User: The target is a metallophosphoesterase family protein from Pseudomonadota: MRLIHTSDWHLGQTLHGQDRDHEHARFLDWLLRQLEEQRADVLLIAGDIFDTINPPLKAQERLYDFIVSAHRRLPRLEIVMIAGNHDSGARIELPAPLMKRLNAHAIGRIGWGEVSLHHF

The starting nanobody, numbered sequentially like the target, is: QVQLVESGGGLVQAGGTLKLSCAASGSISGIIKMAWYRQAPGKQRELVASINDDGGTFYADSVKGRFTISKDNAENTLYLRMNSLKPEDTAVYYCKALDLEGDDADIYWGQGTQVTVSS

Predicted starting complex, target first:
């Protein structure tokens, strides 16, 4: 079983008033290649996936595109997203049935009603 | 450690029904998802159905409406009721559990049970 653990992505972050979308896109492309090269069984994303509770649309599109691309390349990959402090109330706009089709799991019920955090 | 033991496979005529069981034992409190996969000869193992710890289910399009996944929490047993079986459902069926404890995740597989559907 091959597990890749990542954390604290902070999608939507800016530095000195400039968004870092290009840097996040390069990181996600690199991660896709790592998942494929190592034939990962699980991707664990812990901590702050988004930089704010209300992430910009571009940051949300980055996450969605990544999950779809990862599932396409590794159809059996399990993606587990564990809510961080900044993700409390954060919105992942994908509905639960679509997430399950893509083997993606959001622990802490991000974006689908009452927020519930599991201890980690 | 989680141990998964499948049973209930066998030979059945097309149109028939089977019910598969997967008994889970060991350190099972961290399981967040259980699933059935199947592998036909010469093909890749594919997801058939899954059930999360909150009861949410998913079904592959090829089995939707014919198969039902369920879990008995008192007995820690996962089920797959397969109705209207077709020859293309012939495969070894595997039970899978996704376990999460803290920041660590593990995947467990059963040994599989053969299902053969004759025309």
């Amino acid at each position: 079983m091959r597990l890749i653990h990542t954390s604290d992505w902070h999608l939507g972050q800016t530095l000195h008033g400039q968004d870092r979308d290009h840097e996040h896109a390069r990181f996600l492309d690199w991660l896709l290649r790592q998942l494929e090269e190592q034939r990962a069984d699980v991707l664990l994303i812990a901590g702050d996936i988004f930089d704010t509770i209300n992430p910009p649309l571009k940051a949300q599109e980055r996450l969605y595109d990544f999950i779809v691309s990862a599932h396409r390349r590794l159809p059996r990959l399990e993606i587990v997203m564990i809510a961080g402090n900044h993700d409390s109330g954060a919105r992942i706009e994908l509905p639960a049935p679509l997430m399950k089709r893509l083997n993606a799991h959001a622990i802490g019920r991000i974006g689908w009603g009452e927020v519930s955090l599991h201890h980690f | 450690q989680v141990q998964l033991v499948e049973s209930g496979g066998g030979l059945v005529q097309a149109g028939g029904t089977l019910k598969l069981s997967c008994a889970a034992s060991g350190s099972i409190s961290g399981i967040i998802k259980m699933a059935w996969y199947r592998q036909a000869p010469g093909k890749q193992r594919e997801l058939v159905a899954s059930i999360n710890d909150d009861g949410g289910t998913f079904y592959a399009d090829s089995v939707k409406g014919r198969f039902t996944i369920s879990k008995d929490n008192a007995e820690n047993t996962l089920y797959l009721r397969m109705n209207s079986l077709k020859p293309e459902d012939t495969a070894v069926y595997y039970c899978k559990a996704l376990d999460l404890e803290g920041d660590d995740a593990d995947i467990y597989w059963g040994q599989g049970t053969q299902v053969t559907v004759s025309s």

All structures and binding outcomes here are computed rather than measured.

The first mutant swaps N to Y at position 52 and F to L at position 58, in CDR2. N52 grazes target K100 and H105, while F58 rests against target K100 and R101. How does affinity respond?

Model: Predicted affinity increases, making this the template. Y52 lies against target K100 and H105 and hydrogen-bonds to the K100 backbone, while L58 retains R101. Binder I32 and R45 also gain target H105 and R76, respectively. The ring at 52 may fill space that asparagine leaves open, though neither swap is isolated.

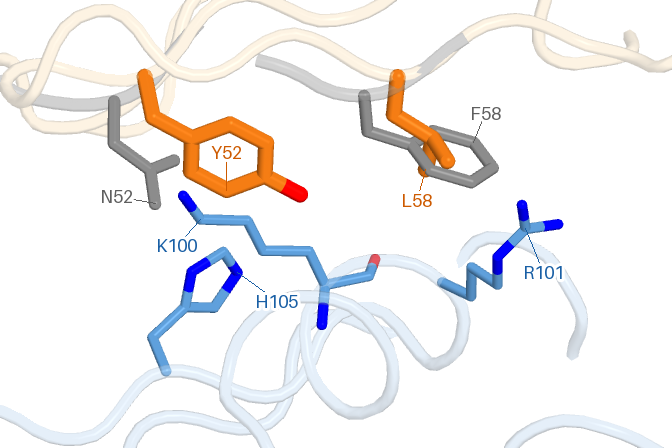
N to Y at 52 and F to L at 58, old side chains gray and new orange, with target K100, R101 and H105 in blue. These views use one predicted model apiece and draw its polar contacts as dashes; the description keeps to bonds found in a majority of the models.

User: In CDR3, D104 skims target L3 and L44, and A105 skims M1, L3 and V42. Which way does binding move with D to W at position 104 and A to N at position 105?

Model: Sharply downward in the prediction, with no reliable pose. Tryptophan may crowd this hydrophobic patch, or polar asparagine may suit it poorly.

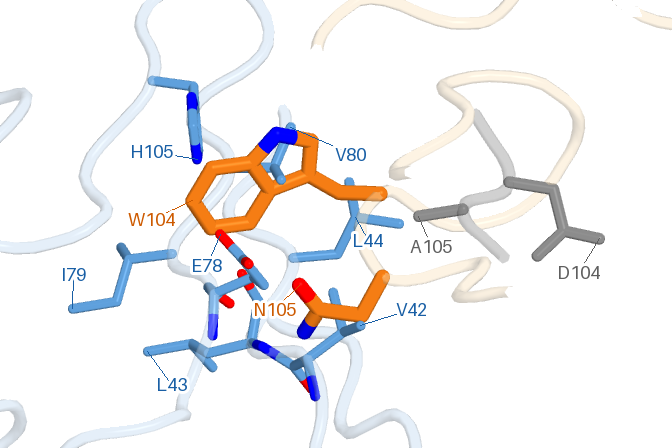
D to W at 104 and A to N at 105, overlaid on the template's pose, with target V42, L44 and V80.

User: Y to Q at position 52, D to H at position 54 and D to I at position 104: keep or toss? Y52 contacts target K100 and H105, D54 salt-bridges K100, and D104 brushes L3 and L44.

Model: Toss; predicted binding worsens. Q52 only grazes target H105 and H118, while H54 and I104 make no lasting contact. Losing the ring and salt bridge at target K100 is a plausible cause.

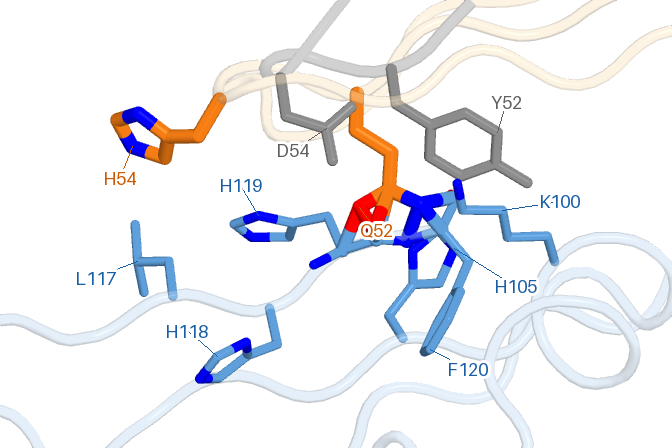
Y to Q at 52 and D to H at 54, with target K100, H105 and H118.

User: Binder K96 salt-bridges target E78, and G102 grazes target I82. Would K to E at position 96 with G to S at position 102 gain or lose affinity?

Model: It is predicted to lose a great deal, and no dependable pose emerges. E96 probably repels target E78, though serine may contribute.

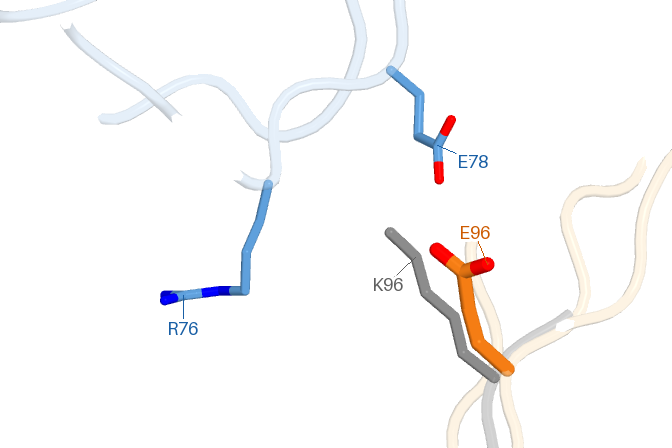
K to E at 96, with target R76 and E78.

User: Binder L58 touches target R101, and D106 touches target M1. Would L to F at position 58 with D to G at position 106 bind any differently?

Model: Yes, far more weakly as modelled, with no settled pose. The starting design accommodates F58, so glycine loosening CDR3 is one suspect, although F58 might also conflict with binder Y52.

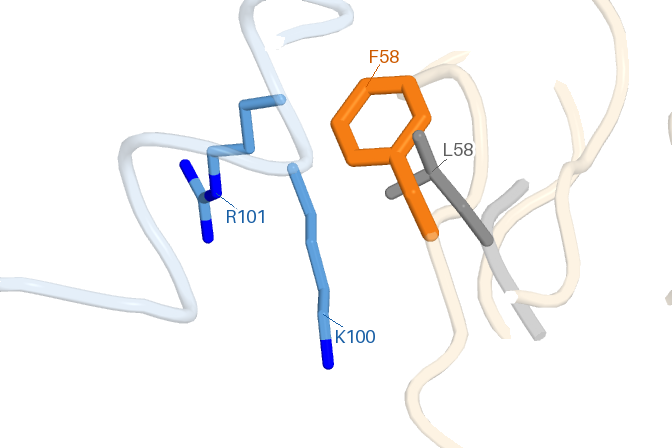
L to F at 58, with target K100 and R101.

User: Evaluate G to L at position 102 with A to L at position 105. G102 lightly touches target I82, as A105 does M1, L3 and V42.

Model: Predicted affinity decreases greatly, and the binder's placement is uncertain. The loop may lack room for these larger side chains.

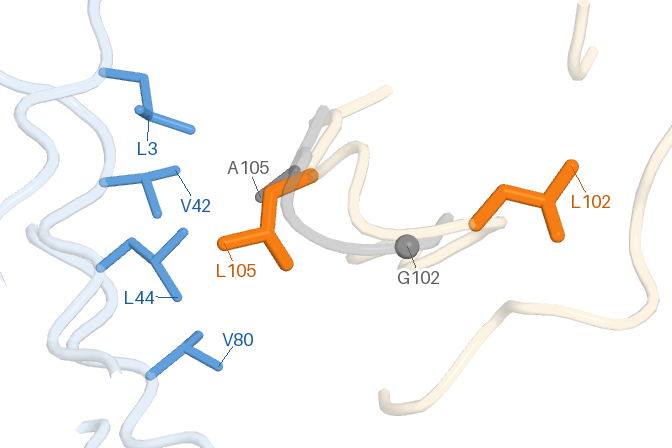
G to L at 102 and A to L at 105, with target L3, V42, L44 and V80.

User: Which direction for D to R at position 103 with A to P at position 105? D103 brushes target H5, L44 and I82; A105 brushes M1, L3 and V42.

Model: No clear change is predicted, so the template stays. R103 finds no steady partner, P105 nestles against target V42, L44 and V80, and binder K96 hydrogen-bonds to target R76's backbone. Compact proline seems to fit, without net benefit in this pairing.

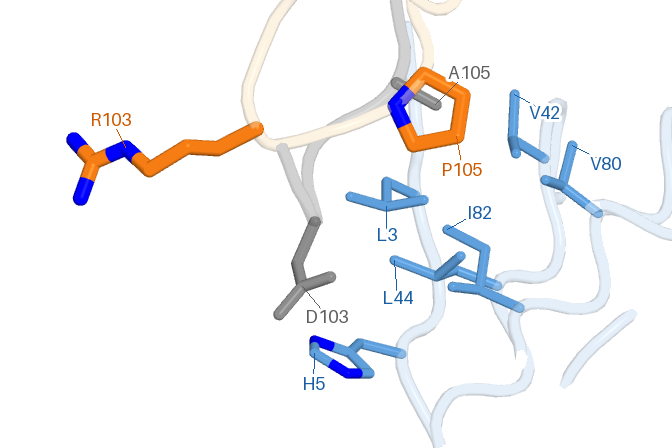
D to R at 103 and A to P at 105, with target H5, V42, L44 and V80.

User: D to L at position 106, where aspartate rests on target M1: keep or toss?

Model: Either; predicted binding holds, and the template retains D106. L106 only skims target M1, while binder A105 gains target V80, perhaps an even trade.

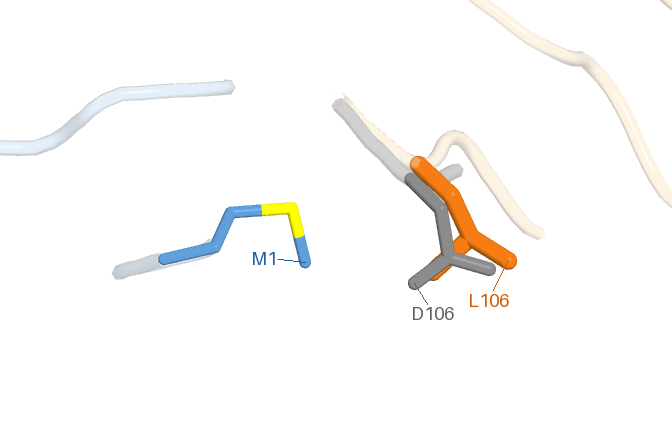
D to L at 106, with target M1.

User: Binder D53 has no steady partner, and D104 grazes target L3 and L44. Is a gain or loss likely from D to S at position 53 with D to I at position 104?

Model: Neither is predicted, so the template stands. S53 hydrogen-bonds to target H118's backbone and touches H119 and F120. Binder I31 and K71 also reach F120, but I32 loses target H105, and I104 has no stable contact. These changes may cancel out.

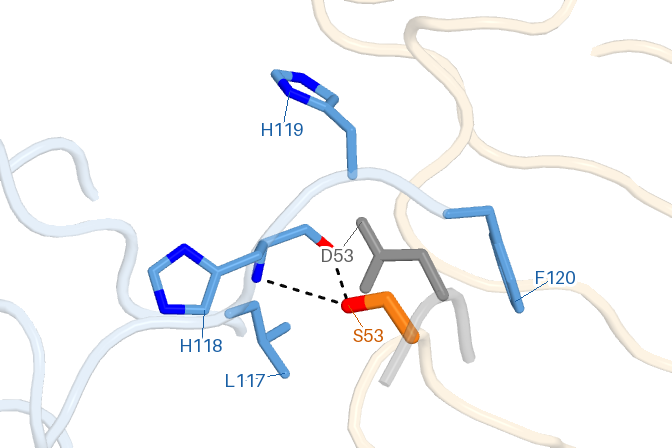
D to S at 53, with target H118, H119 and F120.

User: Binder I107 sits against target D41 and V42. Would I to V at position 107 change binding?

Model: Yes, it is predicted to bind more strongly and becomes the template. V107 contacts target V42 and E78. Binder K96 gains a hydrogen bond to target R76's backbone, W109 meets R76, and L98 reaches target V80. Trimming one carbon may let CDR3 settle closer.

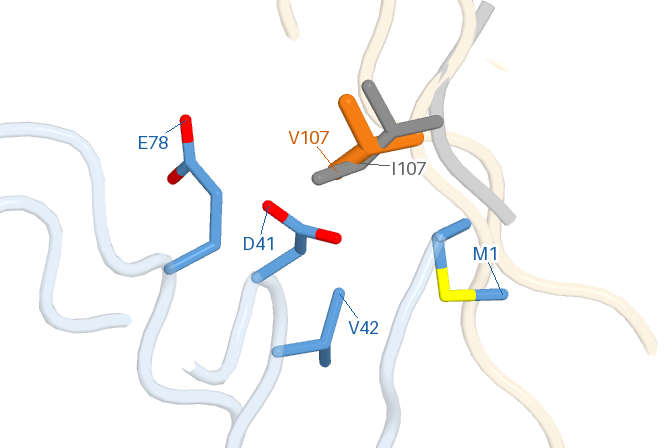
I to V at 107, with target D41, V42 and E78.

User: Evaluate Y to F at position 52, G to S at position 56 and D to N at position 103. Y52 contacts target H105 and K100, including its backbone; G56 has no steady partner; D103 skims target L44 and I82.

Model: Computed affinity increases, and all three swaps enter the template. F52 still lies against target K100 but loses the backbone bond and H105. S56 hydrogen-bonds to K100, and binder N103 grazes target H5, L44 and I82. Serine may compensate for the lost hydroxyl, but no single swap can be credited.

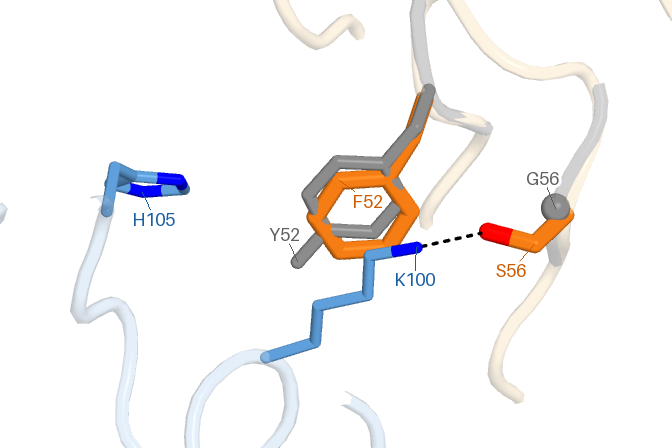
Y to F at 52 and G to S at 56, with target K100 and H105.

User: Which way for D to Y at position 104, A to W at position 105 and V to I at position 107? D104 brushes target L3 and L44, A105 contacts V80, and V107 contacts V42 and E78.

Model: Predicted binding falls steeply, with no trustworthy pose. Two large rings probably crowd the target's strands, and isoleucine undoes a favorable swap.

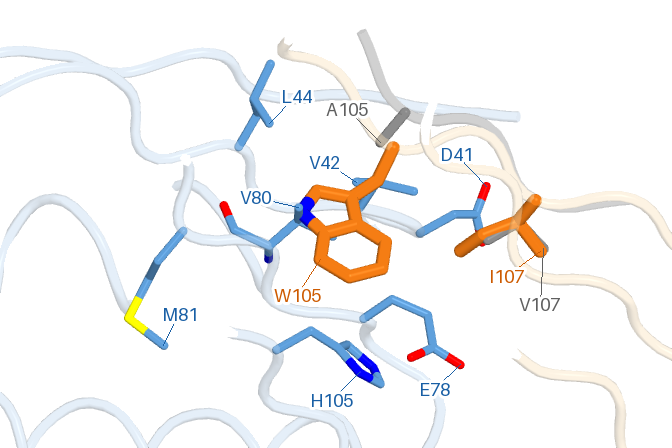
A to W at 105 and V to I at 107, overlaid on the template's pose, with target V42, E78 and V80.

User: K33, in CDR1, salt-bridges target E78, hydrogen-bonds to target N103 and touches H105. Binder F52 and D54 engage target K100. Keep or toss K to Y at position 33, F to W at position 52 and D to E at position 54?

Model: Toss; modelled binding is far worse and the pose unresolved. Tyrosine cannot replace lysine's charge, and the larger residues may also fit poorly around target K100.

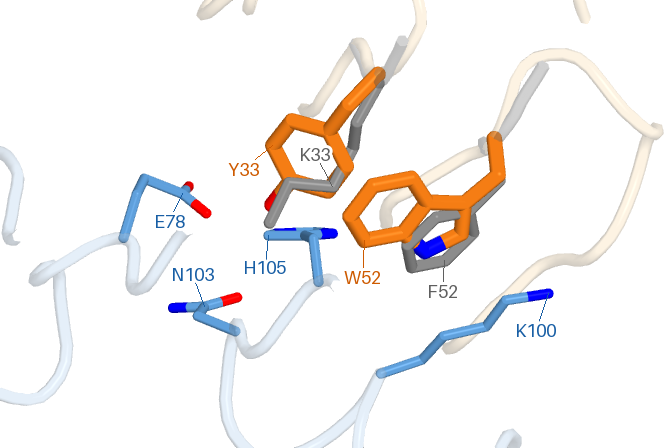
K to Y at 33 and F to W at 52, overlaid on the template's pose, with target E78, K100, N103 and H105.

User: Assess L to P at position 58, K to T at position 96 and D to E at position 104. L58 contacts target K100 and R101, K96 bonds with E78 and R76, and D104 skims L3 and L44.

Model: A large affinity loss is expected. P58 retains only target R101, while T96 and E104 lack steady contacts. Binder R45 trades its backbone bond to target R76 for a close approach of like charges, and A105 loses target V80. New bonds from binder Y37 to target N103 and binder D61 to target R101 apparently cannot offset these losses, which include K96's salt bridge.

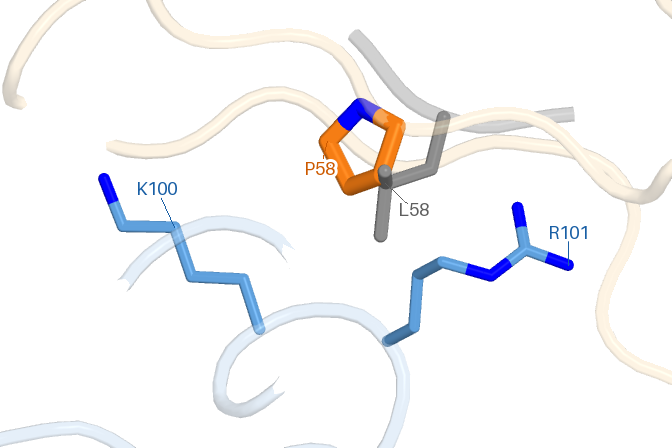
L to P at 58, with target K100 and R101.

User: Binder E101 has no regular partner, and G102 grazes target I82. Would E to L at position 101 with G to E at position 102 bind differently?

Model: Essentially no, by prediction, so the template is unchanged. L101 stays unengaged and E102 just brushes target I82, suggesting both point mostly toward solvent. Position 102 thus seems to have room for more than glycine.

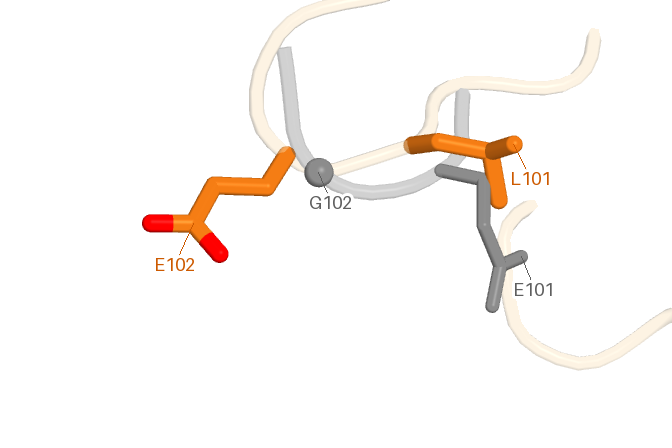
E to L at 101 and G to E at 102, with no target residue near enough to draw.

User: Evaluate L to Y at position 98 with N to I at position 103. L98 rests on target E78, V80 and H105; binder N103 skims target H5, L44 and I82.

Model: Predicted affinity drops sharply, leaving no credible pose. Tyrosine may overfill leucine's niche, or isoleucine may reshape the loop.

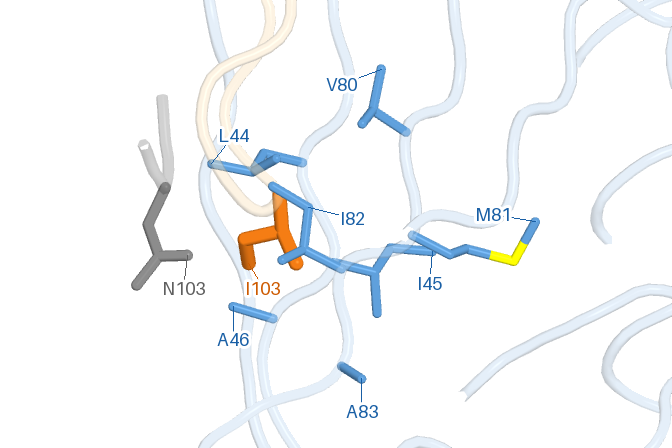
N to I at 103, overlaid on the template's pose, with target L44, V80 and I82.

User: Binder I32 contacts target H105, and L58 contacts target K100 and R101. Which direction for I to Q at position 32 with L to Q at position 58?

Model: Downward; predicted binding deteriorates. Q58 keeps both partners, but Q32 disengages. Binder R45 loses its backbone bond to target R76, and L100 replaces L98 on target V80. Polar glutamine may provide poorer packing at either position.

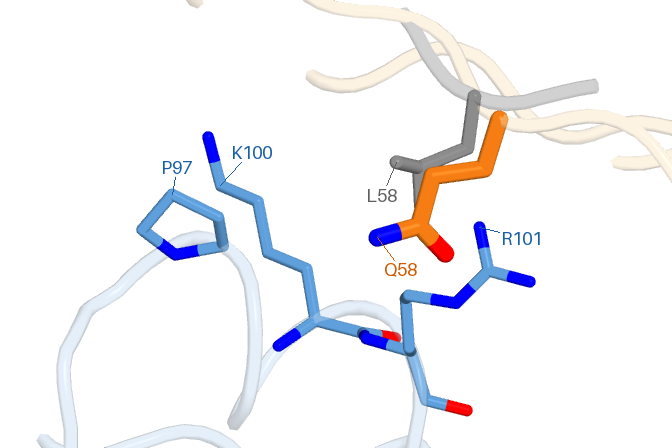
L to Q at 58, with target P97, K100 and R101.

User: Keep or toss Y to E at position 59, L to K at position 98 and N to L at position 103? Y59 grazes target R101, L98 contacts E78, V80 and H105, and binder N103 brushes target H5, L44 and I82.

Model: Toss; computed binding is much worse, without a convincing pose. Burying lysine beside target V80 may be costly, although the other swaps could share the blame.

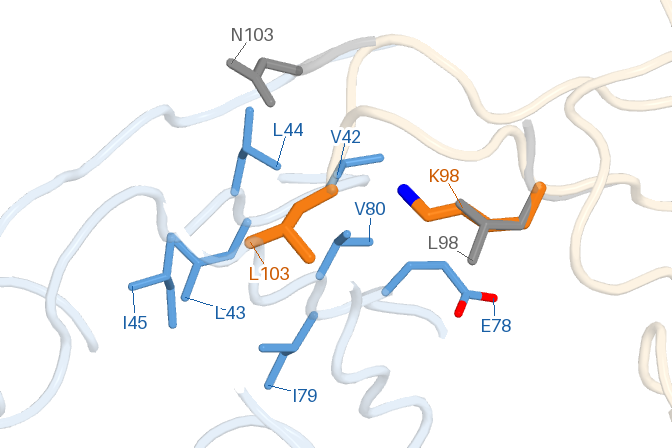
L to K at 98 and N to L at 103, overlaid on the template's pose, with target L44, E78 and V80.

User: Which design is best overall, and what does this target want?

Model: The template carrying F52, S56, L58, N103 and V107 is predicted to bind far better than the start, with moderate confidence in its interface: QVQLVESGGGLVQAGGTLKLSCAASGSISGIIKMAWYRQAPGKQRELVASIFDDGSTLYADSVKGRFTISKDNAENTLYLRMNSLKPEDTAVYYCKALDLEGNDADVYWGQGTQVTVSS

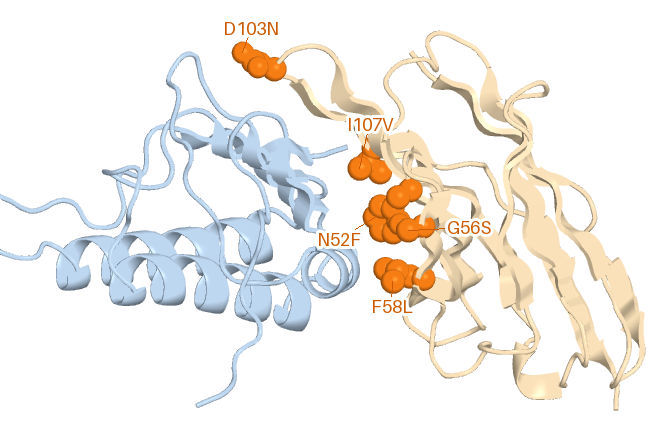
The final complex, target pale blue and binder pale orange, with side chains that differ from the start as orange spheres.

The predictions favor lysines at binder positions 33 and 96 to pair with target E78. Around the target's helical K100, they favor an aromatic ring at 52, an acid at 54, a small hydrogen-bonding residue at 56 and leucine at 58. Modestly sized hydrophobic residues, binder I32, L98, L100, A105 and V107, cover the target's strands, while framework Y37, R45 and W109 meet target R76.

Avoid removing either lysine, putting large rings at 104 or bulk at 105, or replacing L98 with a ring or charge. These cautions come from combined swaps, so they remain inferences; the only predicted gain traced to a single swap is I to V at position 107.